A loop tryptophan, with a histidine and a glutamate just before it in the chain, lies at the centre of the site that an antibody Fv is modelled to bind on a MoaD/ThiS family protein from Miltoncostaea. All structures and effects are computed, not measured, and rest on how a structure prediction model rates the interface.

Target sequence: MDDAGIRVSVRLFASLREAAGAGRVELRLPAATPVGAVWSHLPDEVRRHGLPEGVRYALNHEWTLPGAPLRDGDEVALVLPVSGG

Starting design: VH: QVQLVQSGAEVKKPGASVKVSCKASGYTFTEYFINWVRQATGQGLEWMGGMFQDGDDTGYAQKFQGRVTMTTNTAISTAYMELSSLRSEDTAVYYCVRLRLVNRNRPPHSYREPWGQGTLVTVSS VL: QSVLTQPPSASGTPGQRVTISCSGSSSNIGSFSVSWYQQLPGTAPKLLIYSNNKRPSGVPDRFSGSKSGTSASLAIGGLQSEDEADYYCAAGNSSSFSLTVFGGGTRLTVL

Computed backbone of the complex, before any changes:
């Protein structure tokens, strides 16, 4: 059954966008992957310098918690605070 | 019912500090995060910062970096905002607000966003 | 200056429909949902609209929101005298230090 996997679109900003060469990356993930786990599935060139401190997550244009489960067709935004945190 | 009750009005001199409290009730305090917004007389709303995503993850608007500290005491369900080196332009009503988050592990009605009643801080010589 | 641009005032007569605009950019309204707040004189703001067009429990259906591109709009149908208040839009933000940005507010007068 193909419902074990989901398609998720990841919006990237600032240095992550530049590293990816695009503002959006499409991923195939296991069902119910939590929002916070999206990082480990991004391309190596995006992940090169590790998860930025203080990253925030938006799910379908809404702020969310890292533990929120993903569904097929979801959009996740990884948002970097500019300073502090 | 969800309530945020703030400490009373304060009058401060320039250079002093103020610490405003916000006591929460009617929900599990550690499952939501308190943020702070201020409003000078006759002015609009200004986001100051707060806790976000994680109980120890505190972020501040750049304007307040270095002057503001936001903390919590979970044992008494209370959030605090302390602003130092006060100036006359810091005269404002300070609000605590419970951040609305999308949480798919919870019913939709838990997406409310209550505000405290506000705390007037007056900075004058 | 506010990050999101709203007209400073609006007016209408009872029964009319009034709209309040909110203009932003791709880093805020273009990328994040819009909320609207109502602030009656002397009170704390109250969430009126979330997720662009959704109403919390207890908000009458004559209040509605919409979003297109980098702009949003609050509509108030069947205007009533108790709707006289300040209205603020807000959105998430990806390009600066603040996680939430606000409009400058619109003072609605019911004539």

Numbering is sequential along each chain rather than by an antibody scheme. Antibody residues are marked heavy or light, and unmarked residues belong to the target. In the starting design the tryptophan, W63, is surrounded by heavy F52, heavy L101, light F32 and light L99. E62 forms a salt bridge with heavy R100 and hydrogen bonds with light S33 and light S51, while R56 pairs with heavy D57. Each variant is built on the best design so far and compared with it.

Heavy V102L, in CDR-H3, leaves predicted binding about the same. The valine lies against E62 and shares a main-chain hydrogen bond with W63. Leucine keeps both interactions, reaches L59 and adds a backbone hydrogen bond to T64. These additions bring no clear benefit, and the starting design is retained.

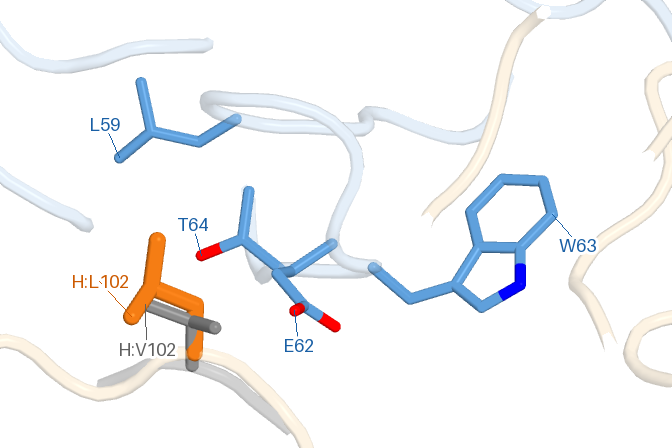
Heavy V102L, with the old side chain in gray, the new one in orange and target residues L59, E62, W63 and T64 in blue. Each close-up shows one of several predicted models, with close polar atoms joined by dashes; the text follows the consensus of the predictions, so the two can differ.

With light S31Y + light S96G, predicted binding is much stronger. In CDR-L1, light S31 offers only a hydrogen bond to R11. The tyrosine instead rests against R11, F13, H61 and A77, with a hydrogen bond to E75 and a backbone hydrogen bond to H61. An aromatic ring with a polar tip plausibly suits this mixed nonpolar and charged patch. In CDR-L3, light position 96 only grazes V82 as either serine or glycine. Elsewhere, light F32 loses contact with V79 and light S94 with F13. The contacts point toward the tyrosine, but glycine could help by freeing the loop backbone, and their effects are not separated. Both substitutions are carried forward.

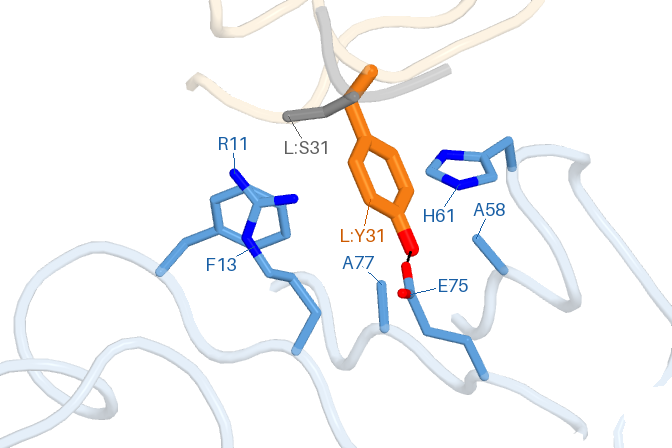
Light S31Y with target residues R11, F13, A58, H61, E75 and A77.

Heavy S110Y is predicted to impair binding severely. This CDR-H3 serine sits just within reach of E62 and W63. The tyrosine variant cannot be placed reliably on the target, so its contacts are unknown, but a large ring may not fit so near the centre of the site. Serine stays.

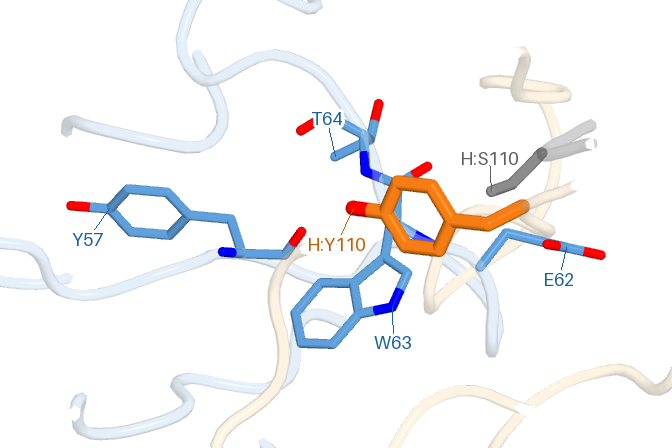
Heavy S110Y, overlaid on the earlier design's pose, with target residues Y57, E62, W63 and T64.

Heavy G59R, in CDR-H2, makes predicted binding weaker. The glycine has only marginal contact with R56. Arginine gains a hydrogen bond to the backbone of G54 and lies along R56, which brings the positive charges close together. Their repulsion may outweigh the added contact, and the substitution is dropped.

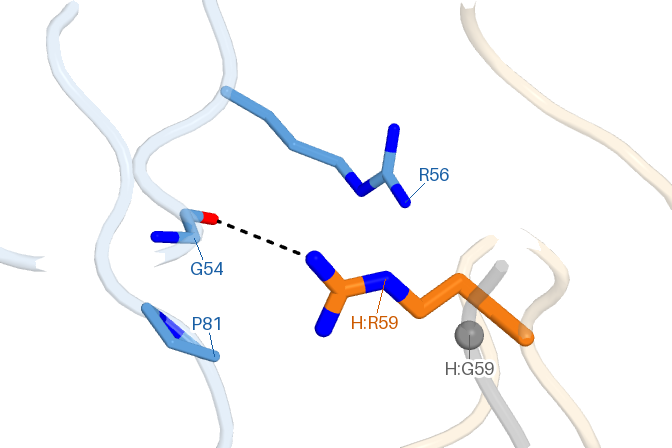
Heavy G59R with target residues G54, R56 and P81.

After heavy R106Y, predicted binding is essentially unchanged. In the best design so far, this CDR-H3 arginine forms a salt bridge with D74 and a hydrogen bond to the backbone of P69, but it also presses against the like-charged R71. Tyrosine keeps only the packing with R71, while heavy M51 comes into contact with W63. Losing favorable and unfavorable charge interactions together may roughly balance out. The arginine is kept.

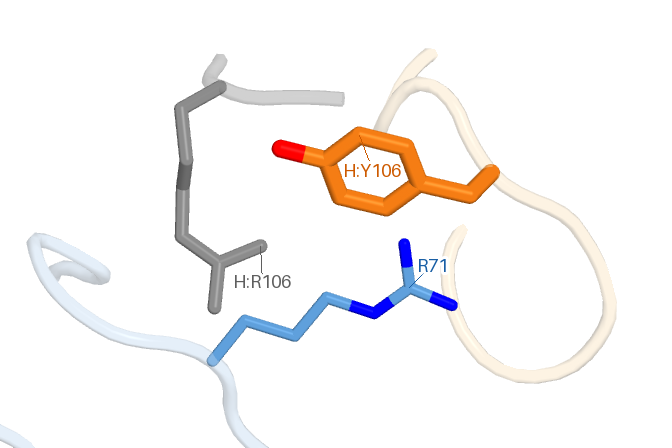
Heavy R106Y beside target residue R71, with the earlier binder overlaid on the new pose.

Light L99K is predicted to diminish binding sharply. The CDR-L3 leucine nestles against R56 and W63 and makes a backbone hydrogen bond to W63. No dependable arrangement of the complex emerges with lysine. A likely reason is that it puts a positive charge where a nonpolar side chain was packed, directly beside a target arginine. Leucine remains in place.

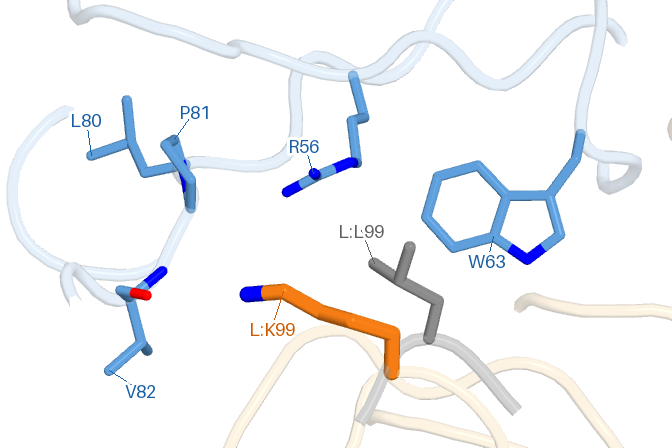
Light L99K, overlaid on the earlier design's pose, with target residues R56, W63, L80, P81 and V82.

Heavy P108S has little effect on predicted binding. The CDR-H3 proline skims N60 and E62, and serine is in similarly faint contact with E62 alone. Neither the rigid ring nor the hydroxyl seems to matter much here, and the variant is set aside.

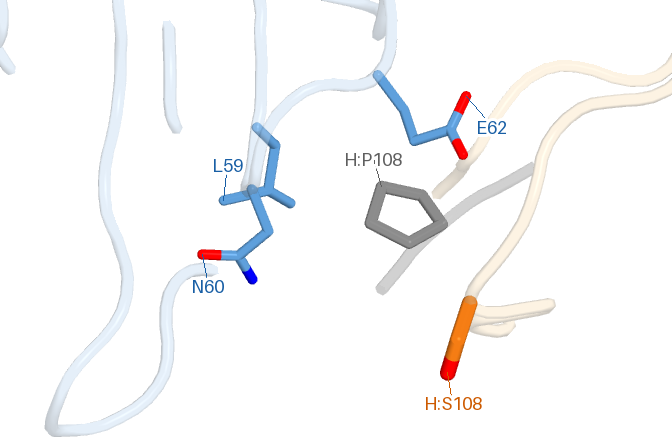
Heavy P108S with target residues L59, N60 and E62.

For heavy N103I + light G96V, predicted binding is weaker. Heavy position 103, in CDR-H3, touches A68 as either asparagine or isoleucine. Light V96 makes fuller contact with V82 than the glycine does, and heavy P108 now rests on N60. These contacts do not explain the decline. The branched side chains might restrict their loops, but neither substitution is tested alone, and neither is kept.

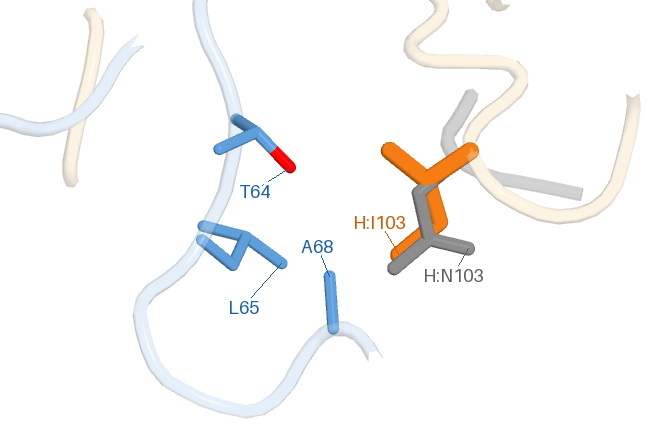
Heavy N103I with target residues T64, L65 and A68.

Heavy F52D + light S33A leaves predicted binding roughly level. In the best design so far, heavy F52 of CDR-H2 only brushes R56, and the aspartate finds no consistent partner. In CDR-L1, alanine exchanges the serine's hydrogen bond to E62 for simple packing while preserving the main-chain hydrogen bond with H61. The phenyl ring and the hydroxyl thus appear dispensable, at least when replaced together. The pair is not adopted.

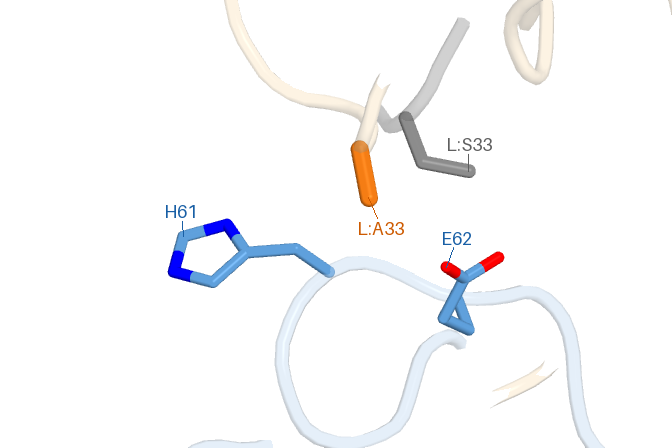
Light S33A with target residues H61 and E62.

Light G92L, in CDR-L3, is predicted to impair binding greatly. Glycine hardly reaches W63, whereas leucine packs directly against it. Heavy L101, heavy P108 and heavy S110 also gain contacts, with T64, N60 and E62 respectively. However, light F32 no longer lies against W63, and light L99 loses its backbone hydrogen bond to that residue. The glycine probably leaves room for the tryptophan to meet these partners, so filling the space displaces better interactions. Glycine is retained.

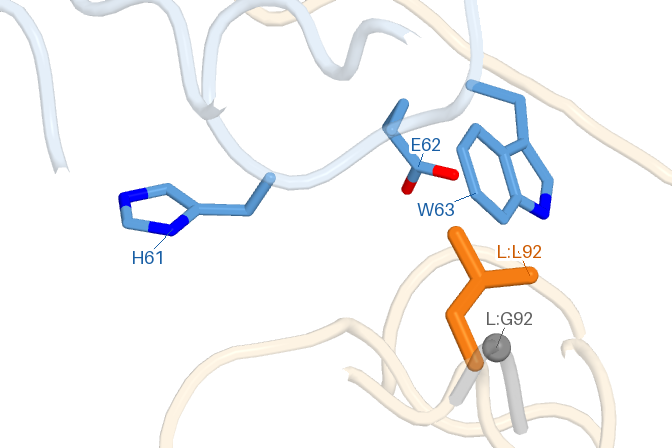
Light G92L with target residues H61, E62 and W63.

With light S94N, predicted binding scarcely moves. Serine and asparagine at this CDR-L3 position both touch V79, and the amide picks up no hydrogen bond to the target. One small polar residue appears to serve as well as the other, so the serine stays.

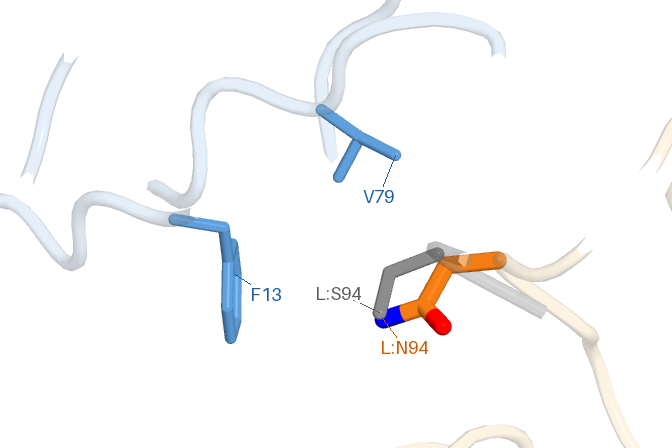
Light S94N with target residues F13 and V79.

Heavy F52I + light F32Y makes predicted binding much weaker. Beforehand, heavy F52 lies at the fringe of R56, while light F32, in CDR-L1, is seated against A58 and W63. The modelled variant is too uncertain for contacts to be assigned. The earlier tolerance of aspartate at heavy position 52 casts suspicion on the tyrosine, whose hydroxyl may lack room or a partner, although a contribution from the isoleucine cannot be excluded. Both substitutions are discarded.

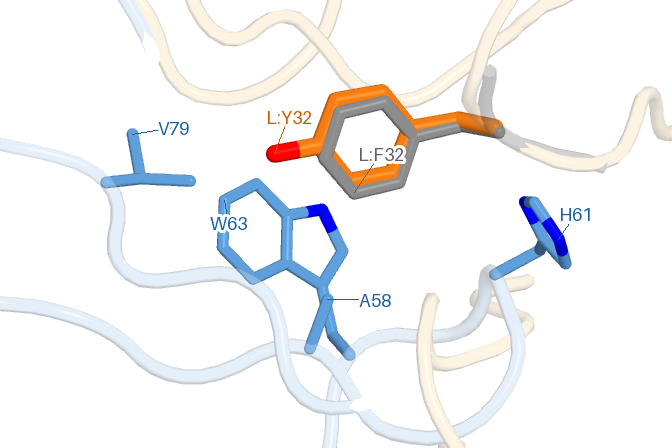
Light F32Y, overlaid on the earlier design's pose, with target residues A58, H61, W63 and V79.

Heavy G59L + heavy L101F is predicted neither to improve nor to impair binding appreciably. Where the glycine scarcely meets R56, leucine packs against both R56 and P81. In CDR-H3, phenylalanine keeps the contacts of heavy L101 with W63 and L65 and adds T64. Both positions seem to accept more nonpolar bulk, which suggests that the earlier cost of heavy G59R stems from charge more than size. The best design so far is unchanged.

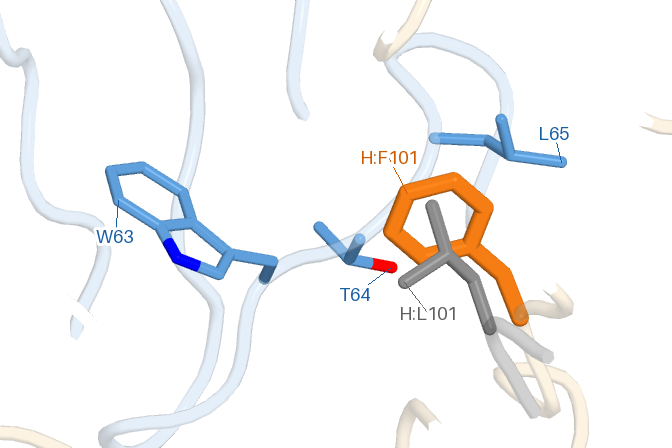
Heavy L101F with target residues W63, T64 and L65.

Light F32I is predicted to diminish binding drastically. It removes the ring that lies against A58 and W63, and the variant has no trustworthy placement on the target. Isoleucine is also hydrophobic, so the position probably depends on the flat shape and reach of phenylalanine. A close fit would also be consistent with the result for the pair containing light F32Y. Phenylalanine is kept.

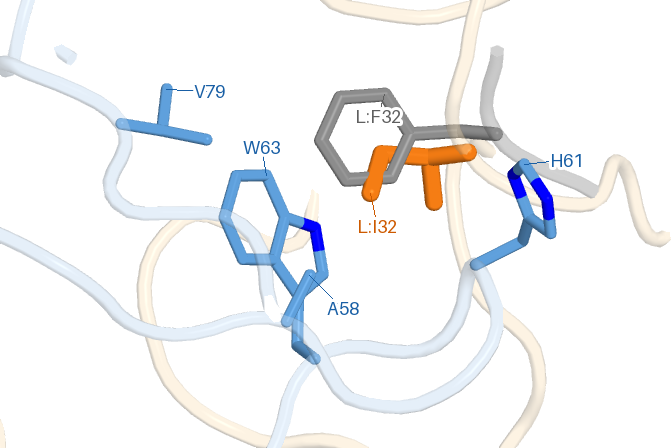
Light F32I with target residues A58, H61, W63 and V79.

Heavy V102N is predicted to improve binding. Although this CDR-H3 valine touches the target in the starting design, it has no persistent contact in the best design so far. The asparagine rests against T64, makes a backbone hydrogen bond to it and pairs main chain to main chain with L65. Nearby, heavy R104 gains a hydrogen bond to the backbone of P69 and contact with R71, despite their like charges. Because the new hydrogen bonds involve backbone atoms, asparagine may act by settling the loop along the target. Leucine also bonds to T64 without a benefit, though in the starting background, so the pairing with L65 and the new contacts of heavy R104 may matter more. The substitution is carried forward.

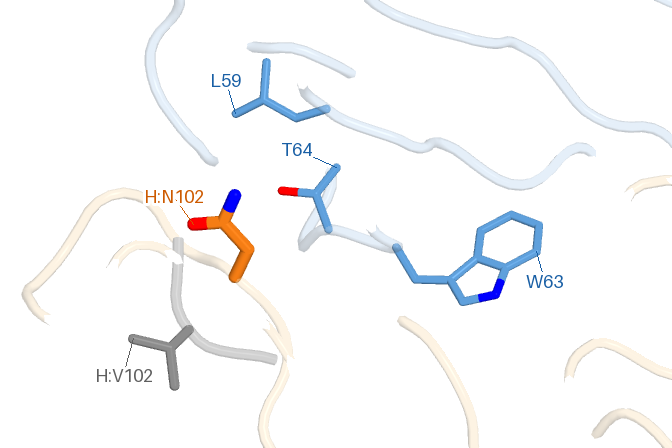
Heavy V102N with target residues L59, W63 and T64.

The best design overall carries light S31Y + light S96G + heavy V102N. Its predicted binding is much stronger than that of the starting design, and its interface is modelled with confidence.

Final design: VH: QVQLVQSGAEVKKPGASVKVSCKASGYTFTEYFINWVRQATGQGLEWMGGMFQDGDDTGYAQKFQGRVTMTTNTAISTAYMELSSLRSEDTAVYYCVRLRLNNRNRPPHSYREPWGQGTLVTVSS VL: QSVLTQPPSASGTPGQRVTISCSGSSSNIGYFSVSWYQQLPGTAPKLLIYSNNKRPSGVPDRFSGSKSGTSASLAIGGLQSEDEADYYCAAGNSSGFSLTVFGGGTRLTVL

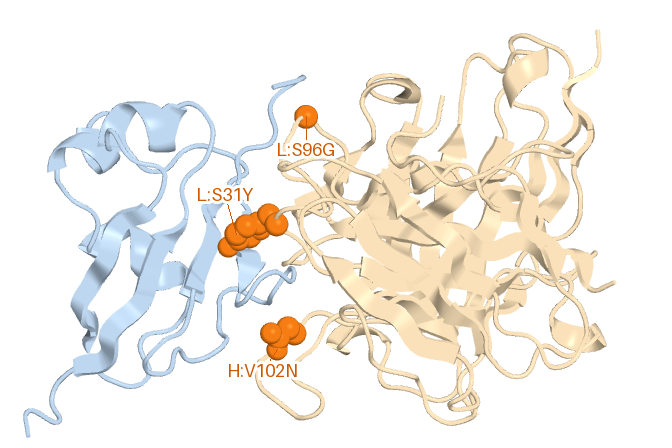
The whole final complex, with the target in pale blue, the binder in pale orange and the side chains that differ from the start as orange spheres.

The predictions favor a binder that encloses W63 in closely fitting nonpolar side chains, above all phenylalanine at light 32 and leucine at light 99, with leucine or phenylalanine at heavy 101. Beside this core, they favor tyrosine at light 31 across R11, F13, H61, E75 and A77, tested together with glycine at light 96, whose main chain pairs with V82 in the final complex. Asparagine is preferred at heavy 102, where the loop follows T64 and L65. Polar partners complete the modelled interface: heavy H109, heavy S110, light S33 and light S51 hydrogen bond to E62, while heavy D57 and heavy R104 form salt bridges with R56 and D74, respectively.

The predictions disfavor bulky residues at light 92 and heavy 110, replacement of the phenyl ring at light 32, and positive charge near R56 at light 99 or heavy 59. The combination of isoleucine at heavy 103 and valine at light 96 is also unfavorable. Extra contact alone often brings no predicted gain, and it appears costly when it disturbs the fit around W63.